# Shaping a nanobody against a gene transfer agent family protein

The target is a gene transfer agent family protein from Sphingomonadaceae, and the sequence used here may be a single domain of it.

Target sequence: MNPLRGEVPLVLGEGDAAIRLTLKLGINALCAAEQMTGKKSRAILDDMEDPRDGPSLDTIRVLVWAGLREHHPEYHLIQVGELIEEFRVPIFNRAILDGLASSFGTAEDRKSPNPRKAKPRKKTGTG

Starting nanobody (VHH, 113 residues): EVQLVESGGGVVQPGGSLRLSCVASRIILSRVWTAWYRQTPGNQRDWLATIMRGGFTNYADSVKGRFTVSRDNAKNTVYLQMNSLRPEDTALYYCRDENNGYWGQGTLVTVSS

A model of the two together, with the target as the first chain:
């Protein structure tokens, strides 16, 4: 709900019955994902950002699980899998990408010579 | 044909407890999400709690800590344990199969002194 320090909302369903989760994909989440999969974060993120086929289901599930650990540790991989079955992949992909961007910047920002201080075209906050 | 039948409603004093049951026929409750709702006169049905296929639970803020949903797979039954009941909990209580949209008939809970 409150986008403090890399936290993004994941809202599943509508109305009062919606499941309202907070996702945080910082360093601790990526380390948990590495430990769970045996893969380095670079390989996990490459799969998440694969422009040809999109991410594997395992990558989506692991990153959601990892992102829920701080605020929702009761959700394990089985529960996350059930959520993905019920609410479908696209909402989870958006939340993962937003969470990564909130914690680390977008893929384009991470390649900038001055991430966070990337010049705003001469600081033209008009656009 | 599919039926959900609620039971266990009744009259109870404030601070009391009651356990509602939702028994299903022709659907297997461990294969769907089951939720509890209540409806007061004047009227929208309010969501209270959901139990997922694997048994994980989620609650509305208004009942969290007082109400507990559970399921007995062998009896194909979902329960709502209601503790610390208040007059504003007076309502008709429904269970619902969230995946297929089936409702029970409701069971009345009245909390009064």

The site on the target combines a helical stretch (Ile78, Gln79, Glu82, Leu83, Glu85, Glu86 and Phe87), the strand residues Ile19 and Leu21, and the loop residues Asp16, Ala17, Glu74 and Tyr75. Numbering runs sequentially along each chain and follows no antibody scheme.

Every structure here is predicted, and every judgment about binding is inferred from those predictions, with nothing measured. Each candidate makes one or more swaps in the reference, meaning the best nanobody so far, and is compared with it.

## CDR2 and its neighbors across the site

The binder's Phe56, in CDR2, rests against the target's Glu74, Tyr75 and Gln79. What does Phe56Ile do? By the model, this candidate is more likely to bind, and it becomes the reference. Ile56 touches the same residues, while the binder's Asp46 no longer sits near the like-charged Asp16 of the target. Less repulsion or a better fit of the smaller side chain may help, though the local contacts alone do not explain the gain.

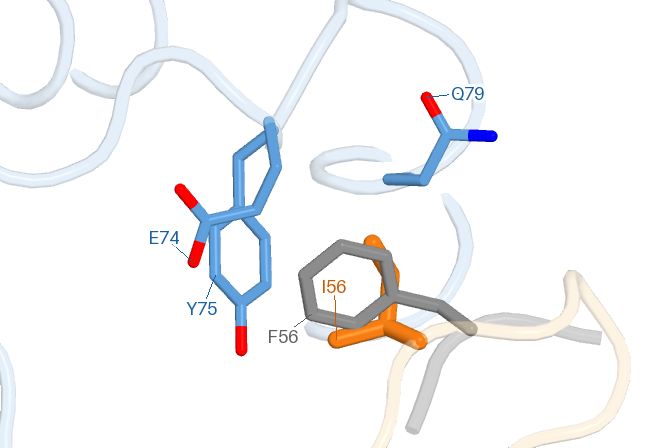
Phe56Ile beside the target's Glu74, Tyr75 and Gln79, with the old side chain in gray, the new one in orange and target residues in blue. In every panel, a dashed line is a polar contact in that particular model; the text follows the consensus of the predictions, so the two can differ.

The binder's Met52 lies on the target's Ile19 and Leu83. How does Met52Lys fare, with a similar length but a positive charge? The model finds binding far less likely and cannot place the nanobody with confidence. The site is rich in acids, but this position faces a hydrophobic patch, where burying a charge is probably costly.

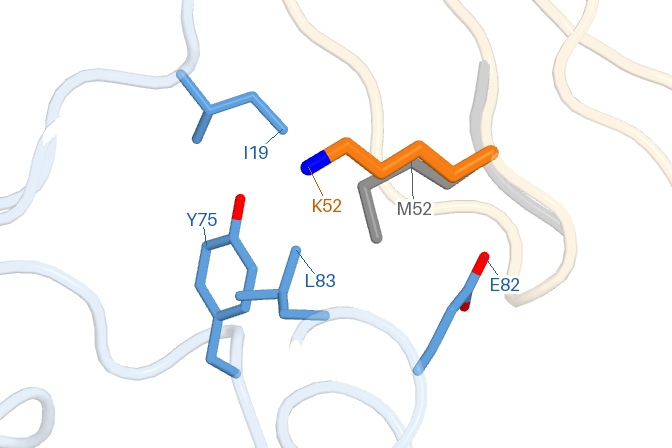
Met52Lys, overlaid on the reference pose, with the target's Ile19, Tyr75, Glu82 and Leu83.

In CDR1, Trp33 covers the target's Ile19, Leu83, Glu86 and Phe87 and hydrogen-bonds to Glu82, while the binder's Ile56 meets the target's Glu74, Tyr75 and Gln79. What follows from Trp33Tyr + Ile56His? Binding becomes much less likely in the prediction, and no reliable pose emerges. Tyrosine offers less surface than tryptophan, and histidine is more polar than isoleucine, so either swap could be responsible.

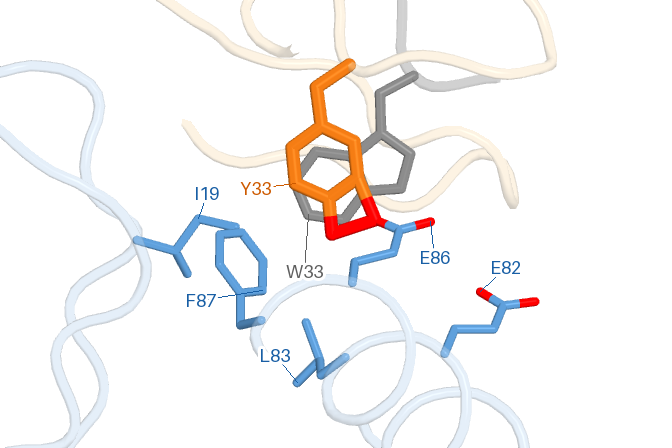
Trp33Tyr among the target's Ile19, Glu82, Leu83, Glu86 and Phe87.

The binder's Arg53 forms salt bridges with the target's Glu82, Glu85 and Glu86, plus a backbone hydrogen bond to Glu82. The binder's Asn58 hydrogen-bonds to the target backbone at Ala17 and Ala18. Where does Arg53Ile + Asn58Asp lead? The candidate is far less likely to bind, by the model, and its placement is uncertain. Removing a positive charge and adding a negative one plausibly both work against an acidic site, but their effects are not separated here.

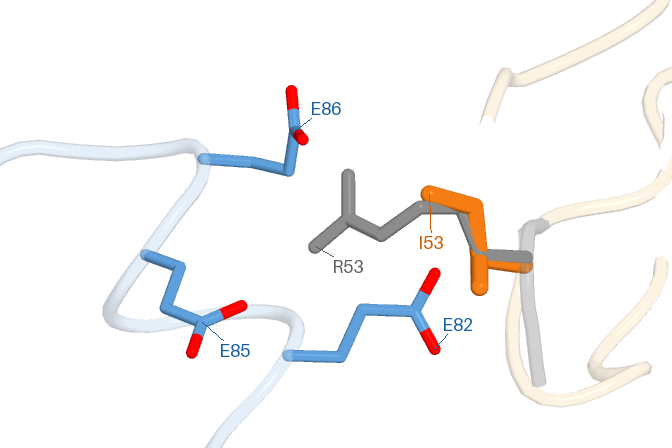
Arg53Ile, overlaid on the reference pose, near the target's Glu82, Glu85 and Glu86.

Gly54 in the binder makes a backbone hydrogen bond to the target's Glu82, and Asn99 in CDR3 hydrogen-bonds to the target's Glu86. What about Gly54Pro + Asn99Leu? The predicted chance of binding falls steeply, with no dependable complex to inspect. Proline restricts the backbone and lacks an amide hydrogen, and leucine's side chain cannot hydrogen-bond, so either link could be broken.

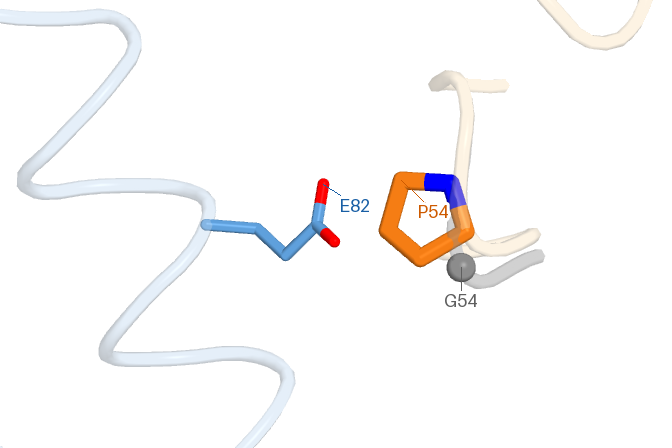
Gly54Pro next to the target's Glu82.

What happens with Arg53Leu alone, which puts a hydrophobic side chain where the binder pairs with the target's Glu82, Glu85 and Glu86? The model rates it far less likely to bind and settles on no convincing pose. This single swap shows that Arg53 matters to the prediction, most likely because leucine cannot offset the clustered negative charge.

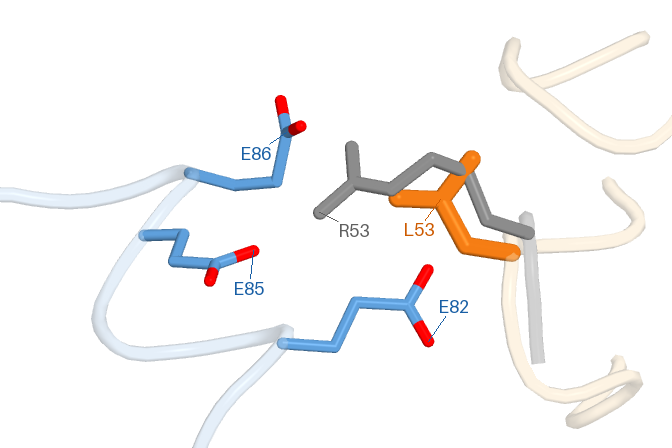
Arg53Leu, overlaid on the reference pose, facing the target's Glu82, Glu85 and Glu86.

The binder's Trp33 and Met52 both touch the target's Ile19 and Leu83. How does the interface respond to Trp33Val + Met52Asp? This candidate is much less likely to bind, by the model, and its contacts cannot be trusted. Valine probably leaves much of the hydrophobic patch uncovered, and aspartate would bring a negative charge onto it, close to the target's glutamates.

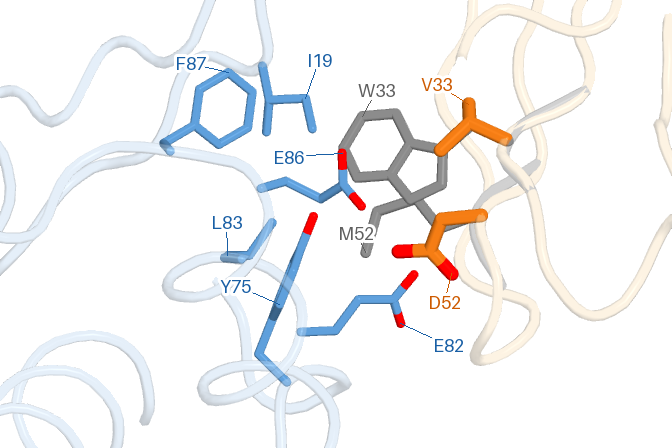
Trp33Val + Met52Asp, overlaid on the reference pose, with the target's Ile19, Tyr75, Glu82, Leu83, Glu86 and Phe87.

The binder's Arg53 and Gly54 each make a backbone hydrogen bond to the target's Glu82, and the arginine adds its salt bridges. What comes of Arg53Tyr + Gly54Ala? Binding is predicted to be far less likely, and the pose is unresolved. The lost charge could account for this, as it seems to with leucine, so little can be concluded about alanine.

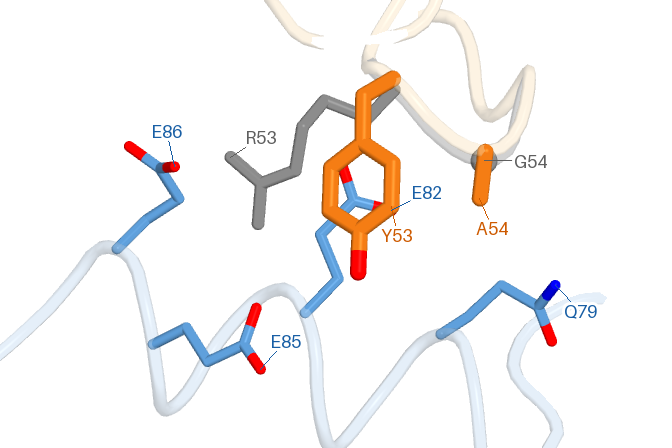
Arg53Tyr + Gly54Ala, overlaid on the reference pose, with the target's Gln79, Glu82, Glu85 and Glu86.

## The surface around the target's Tyr75 and Gln79

The binder's Ile56 sits on the target's Glu74, Tyr75 and Gln79, and its Asn58 reaches the target backbone at Ala17 and Ala18. How does Ile56Leu + Asn58His compare? It is more likely to bind, by the model, and both swaps pass into the reference. Leu56 keeps the same partners. His58 trades the backbone bonds for contact with the target's Ile19 and a hydrogen bond to Tyr75. A ring that can both pack and hydrogen-bond may suit this spot, although neither swap is tested alone.

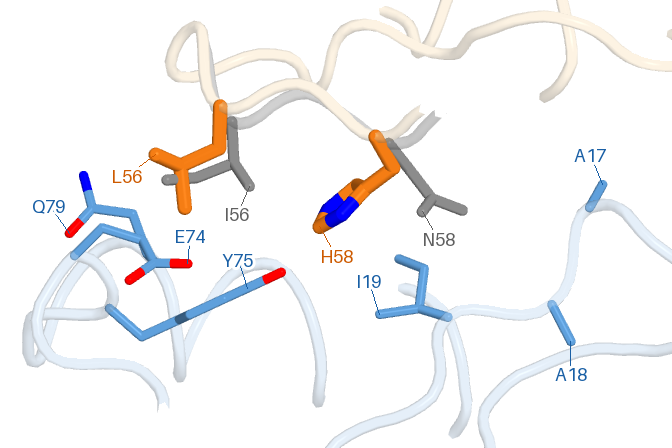
Ile56Leu + Asn58His with the target's Ala17, Ala18, Ile19, Glu74, Tyr75 and Gln79.

Leu56 now lies against the target's Glu74, Tyr75 and Gln79, and the binder's Asn99 still bonds to the target's Glu86. What is the net effect of Leu56Gly + Asn99Arg? The model makes binding far less likely. Arg99 gains a salt bridge to Glu86, but Gly56 has no consistent hold on the target. The binder's Met52 also loses a contact with the target's Tyr75, and its Asp46 again approaches the target's Asp16. The lost packing may outweigh the new charge pair, though arginine could carry a cost of its own.

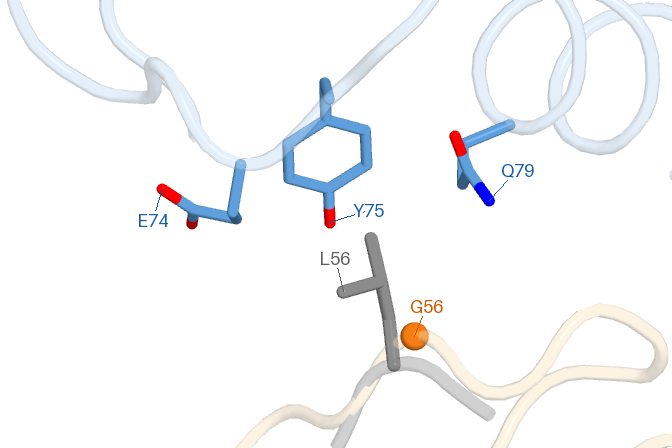
Leu56Gly beside the target's Glu74, Tyr75 and Gln79.

The binder's Gly54 offers only its backbone bond to the target's Glu82, while its Leu56 covers the target's Glu74, Tyr75 and Gln79. What does Gly54Tyr + Leu56Val bring? Binding is more likely in the model, and this candidate takes over as the reference. Tyr54 lies along the target's Ile78, Gln79 and Glu82, with backbone hydrogen bonds to Gln79 and Glu82. Val56 retains leucine's partners, and the binder's Arg53 gains packing against the target's Glu86. Broader coverage of the helix is a plausible reason, but this pair alone cannot assign the credit.

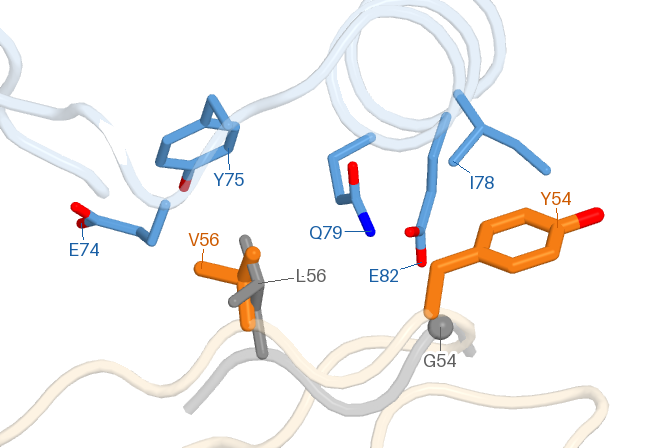
Gly54Tyr + Leu56Val against the target's Glu74, Tyr75, Ile78, Gln79 and Glu82.

## Along the target's helix

Side by side in the binder, Arg53 pairs with the helix's glutamates and Tyr54 covers the target's Ile78, Gln79 and Glu82. How does Arg53Tyr + Tyr54Phe turn out? It is far less likely to bind, by the model, with no credible placement. Phenylalanine removes only a hydroxyl, so the missing arginine is the stronger suspect.

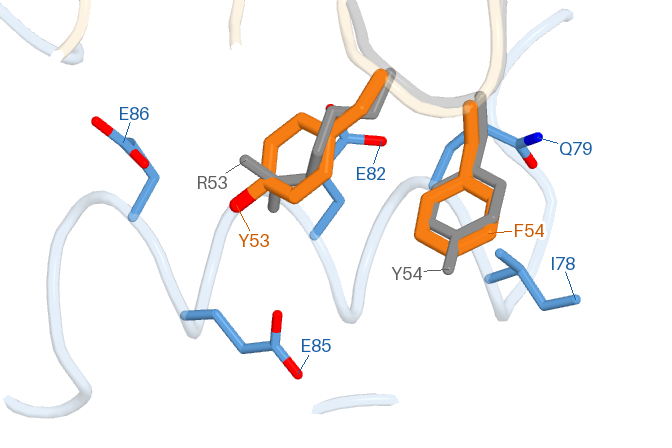
Arg53Tyr + Tyr54Phe with the target's Ile78, Gln79, Glu82, Glu85 and Glu86.

Between them, the binder's Tyr54 and Val56 touch the target's Glu74, Tyr75, Ile78, Gln79 and Glu82. What results from Tyr54Met + Val56Gly? The modelled likelihood of binding drops sharply. Met54 keeps the backbone bonds and rests on Ile78 and Glu82, but Gly56 only grazes Gln79. The binder also loses the packing of Met52 on the target's Tyr75 and of Arg53 on the target's Glu86. Thinner packing, from either swap or both, is the likely cause.

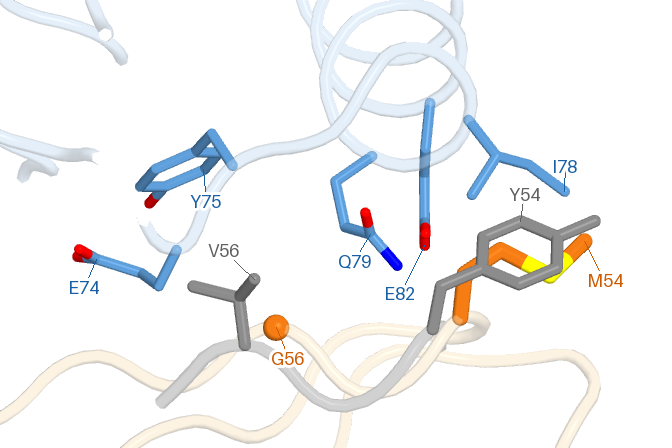
Tyr54Met + Val56Gly near the target's Glu74, Tyr75, Ile78, Gln79 and Glu82.

With Arg53 bridging to the target's glutamates and Val56 set against the target's Glu74, Tyr75 and Gln79, what does Arg53Tyr + Val56Met do to the binder? By the model it becomes much less likely to bind, and no firm pose appears. The result matches every other replacement of Arg53, which leaves methionine's own effect unknown.

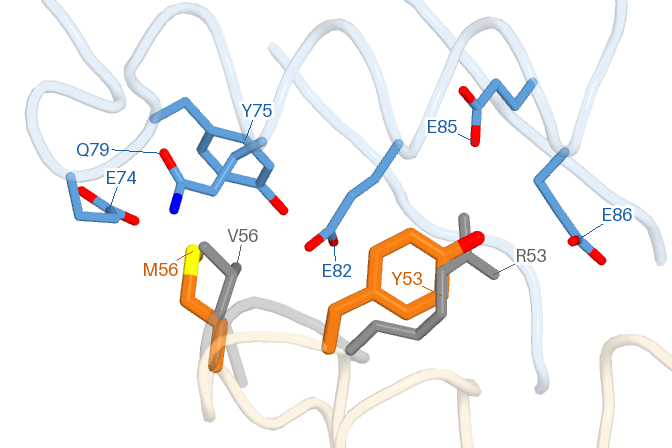
Arg53Tyr + Val56Met with the target's Glu74, Tyr75, Gln79, Glu82, Glu85 and Glu86.

The binder's Tyr54, which lies on the target's Ile78, Gln79 and Glu82, entered together with Val56. What happens when Tyr54Gly restores the original residue and valine stays? Binding is far less likely, according to the model. Gly54 keeps only the backbone bond to Glu82, and the binder's Arg53 stops packing against the target's Glu86. This isolates a large contribution from tyrosine, probably through covering the helix and perhaps through steadying the neighboring arginine.

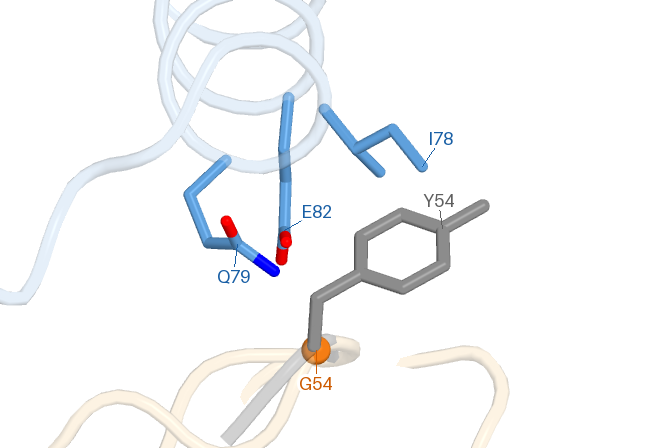
Tyr54Gly beside the target's Ile78, Gln79 and Glu82.

## The patch around the target's Ile19 and Leu83

The binder's Trp33 spans the target's Ile19, Glu82, Leu83, Glu86 and Phe87, and its His58 touches the target's Ile19 and Tyr75. Each also makes a hydrogen bond. How does a change of rings, Trp33Tyr + His58Trp, play out? The model judges the candidate far less likely to bind and gives it no trustworthy pose. Tyrosine may cover too little, or tryptophan may crowd Tyr75. Every candidate lacking Trp33 fares badly, but each carries a second swap.

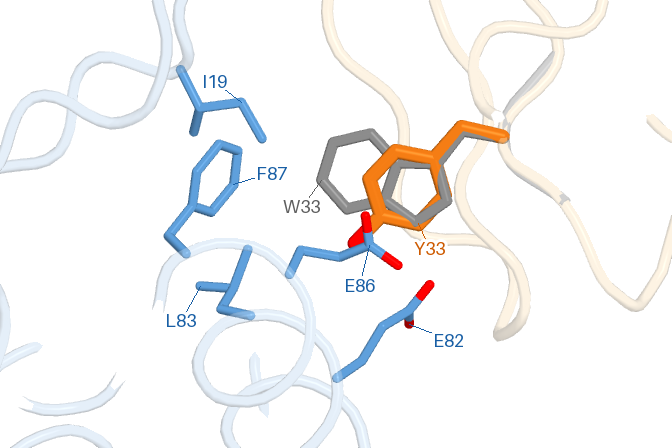
Trp33Tyr, overlaid on the reference pose, with the target's Ile19, Glu82, Leu83, Glu86 and Phe87.

In the current reference, Met52 nestles against the target's Tyr75, Glu82 and Leu83. What does Met52Phe, another hydrophobic residue, change? It leaves the nanobody much less likely to bind, by the model. Phe52 reaches the target's Ile19, Tyr75 and Leu83, but the binder's His58 loses both its packing and its hydrogen bond with Tyr75, and its Arg53 loses packing with the target's Glu86. The rigid ring seems to disturb neighbors that flexible methionine accommodates.

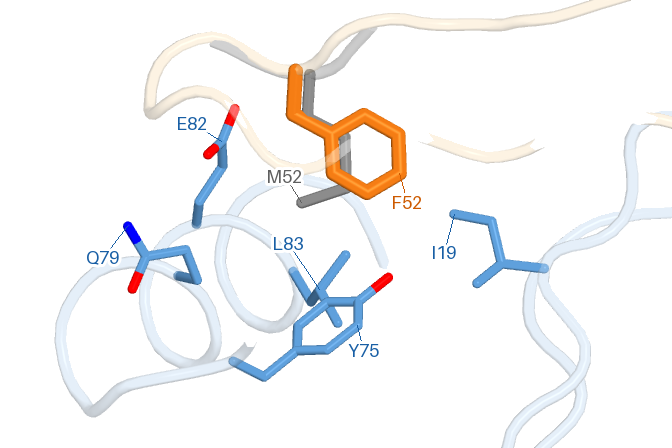
Met52Phe among the target's Ile19, Tyr75, Gln79, Glu82 and Leu83.

## The interface as a whole

The best design overall carries Gly54Tyr + Phe56Val + Asn58His relative to the start. By the model it is far more likely to bind than the starting nanobody, and its interface is predicted with moderate confidence.

Final nanobody: EVQLVESGGGVVQPGGSLRLSCVASRIILSRVWTAWYRQTPGNQRDWLATIMRYGVTHYADSVKGRFTVSRDNAKNTVYLQMNSLRPEDTALYYCRDENNGYWGQGTLVTVSS

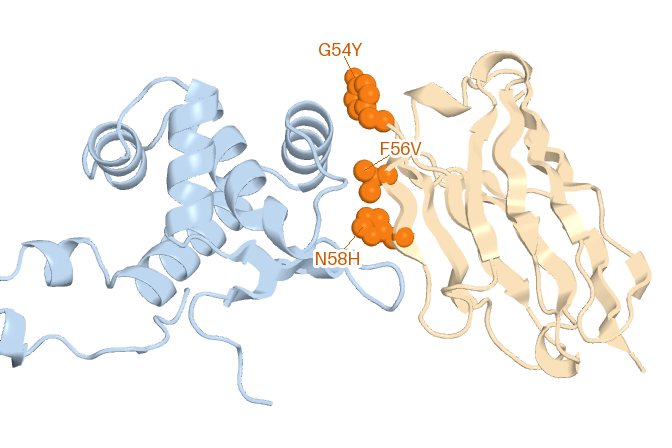
The whole final complex, with the target in pale blue, the binder in pale orange and the side chains that differ from the start as orange spheres.

The predictions favor a binder that meets this target mainly through CDR2. The clearest evidence supports positively charged Arg53 facing the target's Glu82, Glu85 and Glu86, flexible and nonpolar Met52 over the target's Leu83, and Tyr54 laid along the helix at the target's Ile78 and Gln79. At binder position 56, the favored designs have a branched aliphatic residue, whether isoleucine, leucine or valine. They also retain the broad ring of Trp33 over the hydrophobic patch and polar Asn99 beside the target's Glu86, and the best has His58 bonded to the target's Tyr75, though support for these three comes only from paired swaps. The binder's framework Trp47 touches the target's Asp16 and Ala17 but goes untested.

The predictions argue against an uncharged residue at binder position 53, a charge or a bulky ring at 52, and a return to glycine at 54. Glycine at 56 probably belongs with them, since both candidates carrying it lose packing, and a new salt bridge elsewhere does not rescue the one that gains it.